The target is a bacterial nucleotidyltransferase domain: MNNSFGIYEKSFNLIVKTLFSFPEIEKAWIFGSRALGNYKKGSDIDIALEGKNINLDTLANLSGLLNDELEIPYELDLIDIKNCDNTDLLTHIKQKGILFLNRTELPPSIREPLD

The starting nanobody, numbered sequentially along its chain: EVQLQASGGGLVQAGGSLRLSCAASGSIVGKLPMAWYRQSPGKERELVAKSYRRKTKYADSVKGRFTISNDAAKNTVDLQMNSLKPEDTAVYYCNANLGGFKVDGDGVGGVWGQGTQVTVSS

Predicted structure:
């Protein structure tokens, strides 16, 4: 372990590596119950994405990988911040979201193979 | 580039049924949240139904009467509308959503189809 989101370490590492493999994704936040700490075992993983070149194909391919192809026992709900005009949600992400990927500040563990 | 084409609208008497269909030109159904919205003259576009994988959400005004269904193999999203009322008269639009399944509201980005008119008389 350990992330504060209640996500299995192997699954979290897979999520991070998969997001990083899409160069158009510049930043990612976890928001919702897993960011607030009131998640349940079956709660979705809510991820907000930022990137100038994110488009519909980016999200469709990423969802297919994370939700269907990779062995990640969580459902992921992905949003593109640039194309979200829900002010309350954007405020929540800015105030309570937890940044876990920033392409310019790549953690060393993302660059190495998983054991 | 993904395009959405809505069809199946028409004129129907109150109490009747219609089935709307939305065909996507790309392989996105089952991978992105898909939704039906409607807009009456002089009103803002409102969510009718949203579907993502096995999750669905409906506007309160249509619960029990409308059913959204996805077919990822055919890349279509349908809206079965039963027990239609004059208040359901609107242009209906399908949408592939970039704002996620949990986003409530009417202004999320993504791809929109051309509208199809539904008119419920009496």
């Amino acid at each position: 372990m350990n992330n504060s989101f209640g996500i299995y370490e192997k699954s979290f590492n897979l999520i991070v590596k998969t997001l990083f493999s899409f160069p158009e994704i510049e930043k990612a936040w976890i928001f919702g119950s897993r960011a607030l700490g009131n998640y349940k075992k079956g709660s979705d993983i809510d991820i907000a994405l930022e990137g100038k070149n994110i488009n519909l194909d980016t999200l469709a391919n990423l969802s297919g990988l994370l939700n269907d192809e990779l062995e990640i026992p969580y459902e992921l709900d992905l949003i593109d911040i640039k194309n979200c005009d829900n002010t309350d949600l954007l405020t929540h992400i800015k105030q309570k979201g937890i940044l876990f990927l920033n392409r310019t500040e790549l953690p060393p563990s993302i660059r190495e193979p998983l054991d | 580039e993904v395009q959405l084409q809505a069809s199946g609208g028409g004129l129907v008497q109150a109490g009747g049924s219609l089935r709307l269909s939305c065909a996507a030109s790309g392989s996105i159904v089952g991978k992105l949240p898909m939704a039906w919205y409607r807009q009456s003259p002089g009103k803002e576009r409102e969510l009718v139904a949203k579907s993502y994988r096995r999750k669905t959400k409906y506007a309160d005004s249509v619960k029990g009467r409308f059913t959204i269904s996805n077919d990822a193999a055919k890349n279509t999203v349908d809206l079965q509308m039963n027990s239609l009322k004059p208040e359901d008269t609107a242009v209906y639009y399908c949408n592939a959503n970039l704002g996620g399944f949990k986003v409530d509201g009417d202004g999320v980005g993504g791809v929109w189809g051309q509208g199809t008119q539904v008119t419920v008389s009496s």

All structures and effects on binding described here are computed predictions, not measurements.

## Round 1

What does I28T do in the nanobody's CDR1?

It reduces predicted binding. I28 rests against the target's L56, whereas the threonine variant finds no reliable pose. A smaller, polar side chain probably covers that leucine poorly.

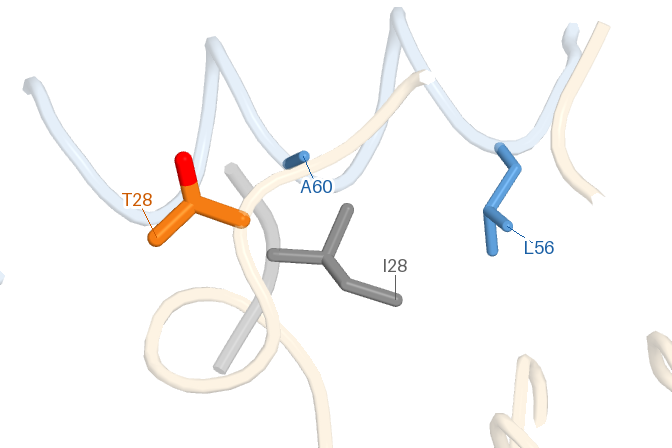
I28T beside target L56 and A60, with the old side chain gray, the new one orange and target residues blue, as in all close-ups. Dashes in these pictures mark polar contacts in a single prediction; a bond that most other predictions lack is treated as absent in the text.

## Round 2

How does K55I+L98Y+G99R, spanning CDR2 and CDR3, fare?

It comes out far behind in the prediction, with no dependable pose. Isoleucine cannot keep K55's salt bridge to target D44. Tyrosine may crowd the spot where L98 meets target L56, L59 and N83, and arginine adds bulk near target I79. Any of these could be responsible.

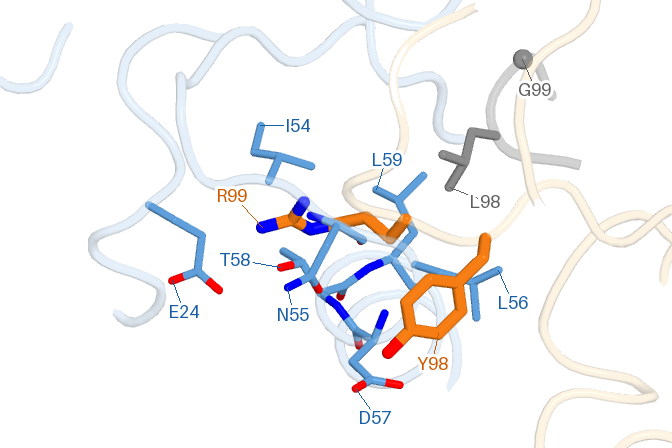
L98Y and G99R overlaid on the earlier pose, near target L56 and L59.

## Round 3

What follows from L32I+V103S, in CDR1 and CDR3?

Predicted binding is improved, making this the running best. I32 keeps leucine's contacts with target L56, L59 and A60. S103 trades valine's packing against target N86 and L89 for a hydrogen bond to D85, an acid well suited to a hydroxyl partner.

Elsewhere, binder K31 reaches target G64, R54 pairs with target E75, and D106 makes a backbone hydrogen bond to target D85, while G109 loses its backbone bond to target N83. Neither substitution can be credited alone.

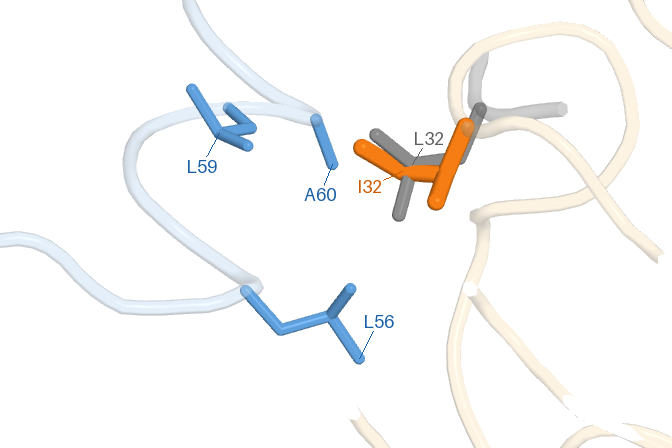
L32I beside target L56, L59 and A60.

## Round 4

How does CDR3 respond to F101L+G109N?

The pair is predicted to be strongly deleterious. Both positions gain hydrogen bonds, L101 through its backbone to target D77 and N109 to the backbone of target N83. However, binder Y52 and K55 lose hold of D77, and K31 leaves target G64. The local gains may come at the expense of the other loops' fit.

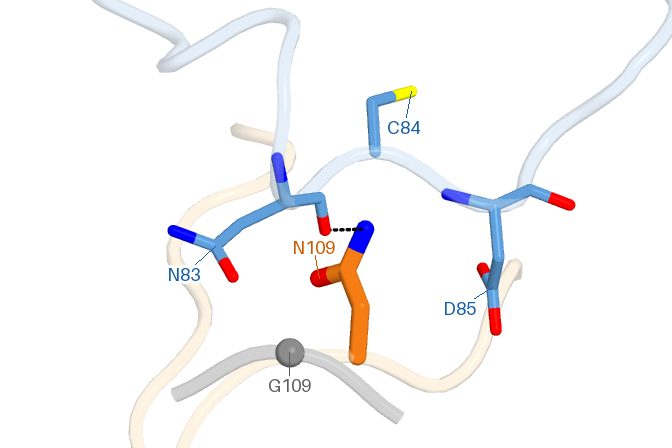
G109N beside target N83, C84 and D85.

## Round 5

What is the effect of I32E+G99P, in CDR1 and CDR3?

It is predicted to destabilize the complex greatly, and no clear pose emerges. Glutamate brings a charge to the nonpolar patch of target L56, L59 and A60, while proline restricts the backbone near target I79 and D80. Either could spoil the fit.

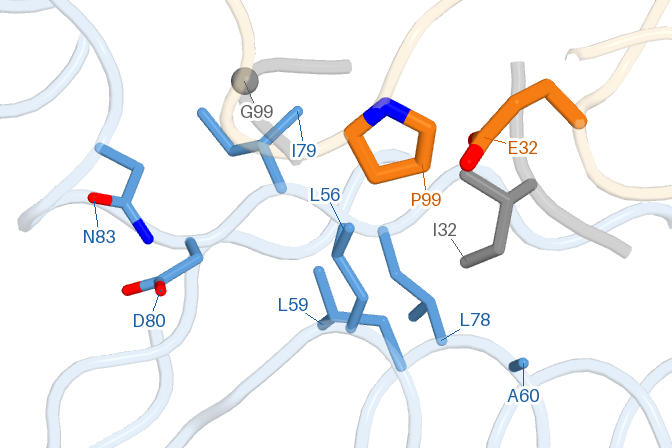
I32E and G99P with target L56, L59, A60, I79 and D80.

## Round 6

What does N97S do in CDR3?

It is predicted to be beneficial and joins the running best. Asparagine only grazes target N83, and serine has no consistent partner, so contacts do not explain the gain. The smaller residue may help the loop settle.

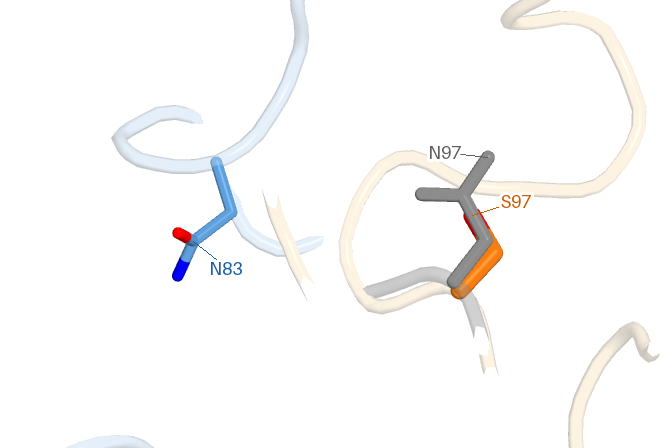
N97S near target N83.

## Round 7

How does S27L+K31R+R53I, across CDR1 and CDR2, compare?

Predicted binding is sharply reduced, leaving no trustworthy pose. S27 and K31 lie by target A60, and arginine preserves the lysine's charge. Isoleucine, though, cannot reproduce R53's salt bridges to target D68 and E75 or its hydrogen bond to the N67 backbone. That loss is a plausible cause, but is not tested alone.

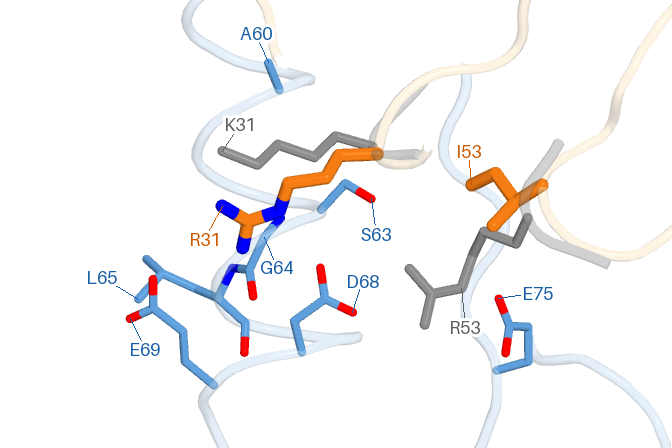
K31R and R53I overlaid on the earlier pose, near target A60, D68 and E75.

## Round 8

What happens with I32F+G109A, in CDR1 and CDR3?

The variant falls far behind in the prediction and lacks a settled pose. Phenylalanine is nonpolar, but its ring may be too large for isoleucine's place against target L56, L59 and A60. Alanine could also constrain the loop where glycine skims target N83.

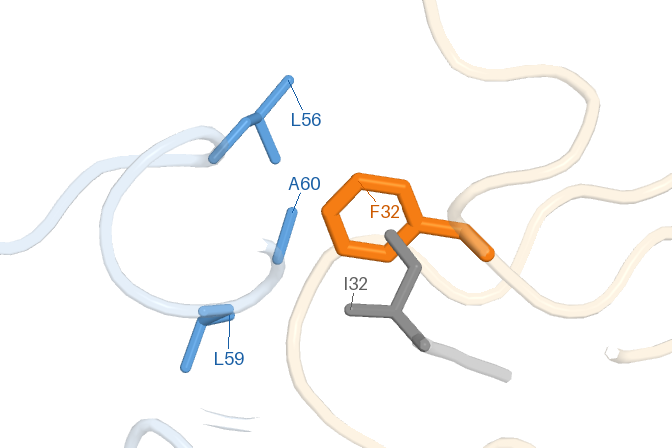
I32F beside target L56, L59 and A60.

## Round 9

Where does R53Y+G99K+S103T, in CDR2 and CDR3, land?

It is predicted to be highly deleterious, with the pose unresolved. Tyrosine lacks the charge that pairs R53 with target D68 and E75, and lysine adds a long chain near target I79. Threonine retains the hydroxyl that S103 offers target D85, making it chemically the mildest change.

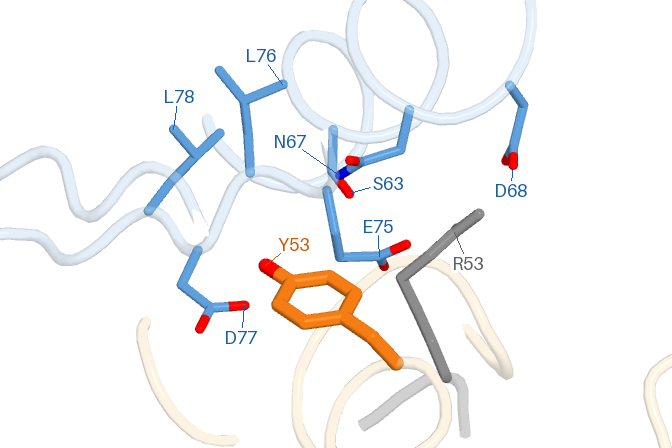
R53Y overlaid on the earlier pose, near target N67, D68 and E75.

## Round 10

What comes of K31R+I32V+Y52F, in CDR1 and CDR2?

The combination is predicted to stabilize the complex and becomes the running best. R31 gives up target G64 but keeps the contact with A60 and the backbone hydrogen bond to S63. V32 still covers target L56, L59 and A60.

F52 stays against target D77 while shedding tyrosine's hydrogen bonds to S63, N67 and the L76 backbone, so those bonds appear dispensable here. The contacts do not account for the gain, but K31R is evidently tolerable, which shifts suspicion to its partners in round 7.

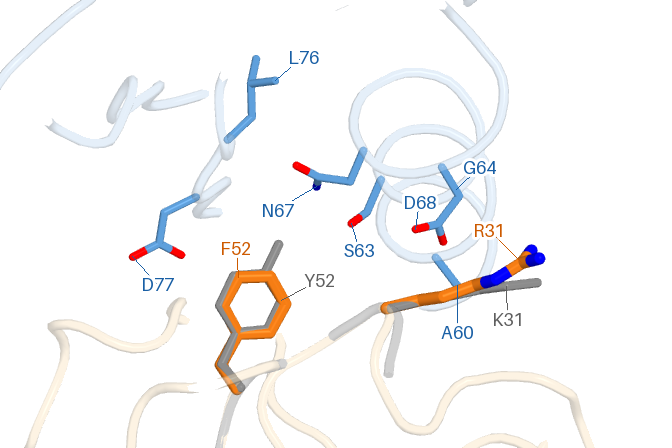
K31R and Y52F with target A60, S63, N67 and D77.

## Round 11

How does F52Y+R53E+F101Y, in CDR2 and CDR3, perform?

Predicted binding drops steeply, and no pose is convincing. Positions 52 and 101 each gain a hydroxyl near target D77, and tyrosine at 52 was accommodated earlier. The likelier culprit is E53, whose negative charge should repel target D68 and E75.

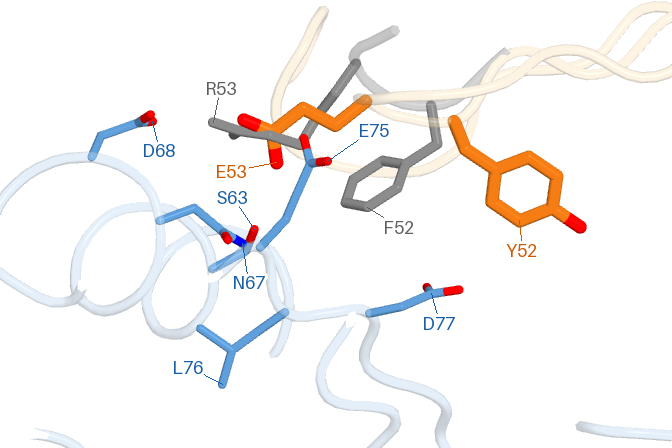
R53E and F52Y overlaid on the earlier pose, near target D68, E75 and D77.

## Round 12

What does R31I do in CDR1?

It is predicted to be strongly deleterious. Isoleucine keeps the contact with target A60 and the backbone bond to S63, and adds packing against S63. Binder S103 regains its bond to target D85, while K102 stops packing against target D46. These shifts hardly explain the drop; perhaps the positive charge of lysine or arginine suits this acidic surface.

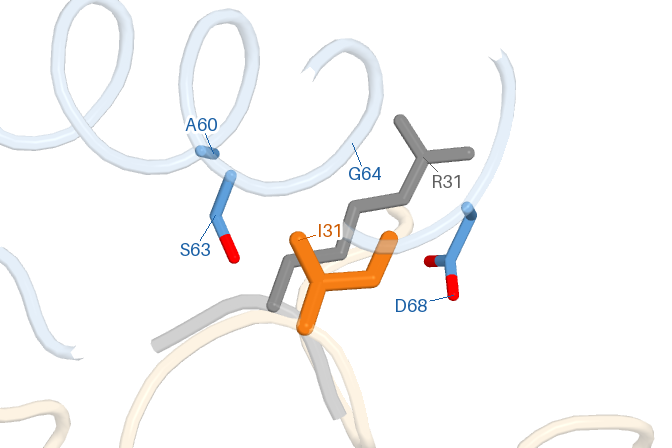
R31I beside target A60, S63, G64 and D68.

## Round 13

What results from V32L+S103V+G105P, in CDR1 and CDR3?

The variant comes out well behind in the prediction. L32 touches the same target residues as valine, and V103 rests on target L89. P105 loses glycine's faint contact with target D85, and binder A96 leaves target L56. Proline may distort the loop, but the other substitutions also restore the residues replaced in round 3, so the cause is uncertain.

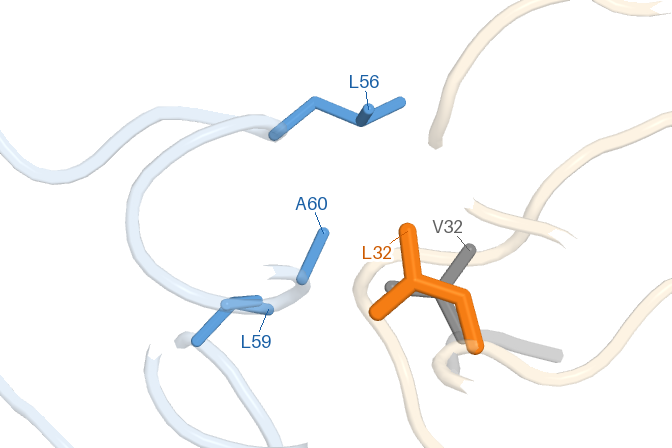
V32L beside target L56, L59 and A60.

## Round 14

How does R53E+D106H, in CDR2 and CDR3, fare?

It is predicted to destabilize the complex severely, yielding no credible pose. D106 only brushes target D85, whereas R53 forms salt bridges with target D68 and E75. As in round 11, charge reversal is the leading suspect.

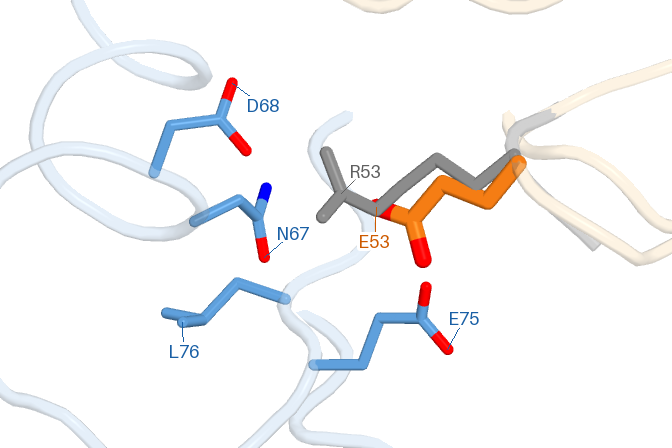
R53E overlaid on the earlier pose, near target N67, D68 and E75.

## Round 15

What is the effect of S97A in CDR3?

Predicted binding is greatly reduced. Serine only skims target L56 and L59, yet removing its hydroxyl shifts the pose. Binder V2 leaves target L56, V32 leaves L59, and R31 trades its backbone bond to S63 for a salt bridge with target D57. New backbone bonds from G99 to target D80 and S103 to target D77 do not compensate. A polar group here may help shape CDR3.

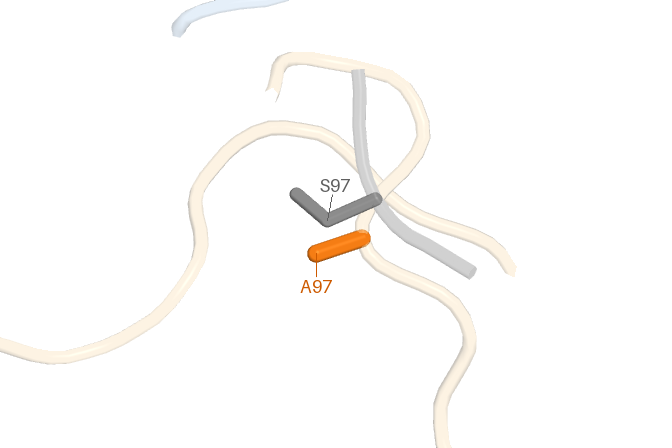
S97A, with no target residue close enough to draw.

## Round 16

What happens with R31S+F52Y+G100Y, across all three CDRs?

The set is predicted to be highly deleterious, and the pose becomes uncertain. Serine removes the long, charged side chain by target A60, Y52 restores a hydroxyl near target D77, and Y100 puts a ring where glycine lay close to target D77, L78 and I79. Lost charge or crowding could each contribute.

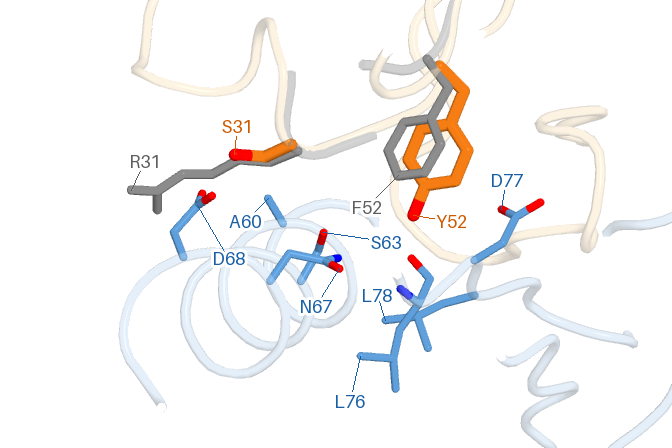
R31S and F52Y overlaid on the earlier pose, near target A60, S63 and D77.

## What the predictions favor

The best design comes from round 10 and carries K31R+L32V+Y52F+N97S+V103S. It comes out far ahead of the start in the prediction, with a confidently modelled interface.

Its sequence: EVQLQASGGGLVQAGGSLRLSCAASGSIVGRVPMAWYRQSPGKERELVAKSFRRKTKYADSVKGRFTISNDAAKNTVDLQMNSLKPEDTAVYYCNASLGGFKSDGDGVGGVWGQGTQVTVSS

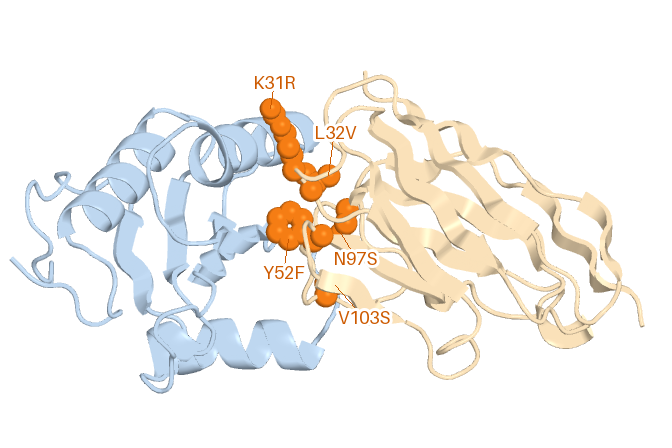
The final complex, with the target pale blue, the binder pale orange and side chains that differ from the start as orange spheres.

The predictions favor aliphatic side chains around target L56, L59 and A60, supplied by binder V2, I28, V32, A96, L98 and V111. Acidic target residues call for positive partners: binder R53 for D68 and E75, K55 for D44 and D77, and K102 for D46. Position 31 does well with arginine or lysine, 52 with an aromatic ring, and 97 with serine. The favored designs also carry serine at 103.

Avoid threonine at 28, isoleucine at 31 and alanine at 97, each predicted to be deleterious alone. Evidence from combined substitutions is less direct, but argues against removing R53's charge, placing a charge or ring at 32, and replacing the CDR3 glycines at 99, 100, 105 and 109.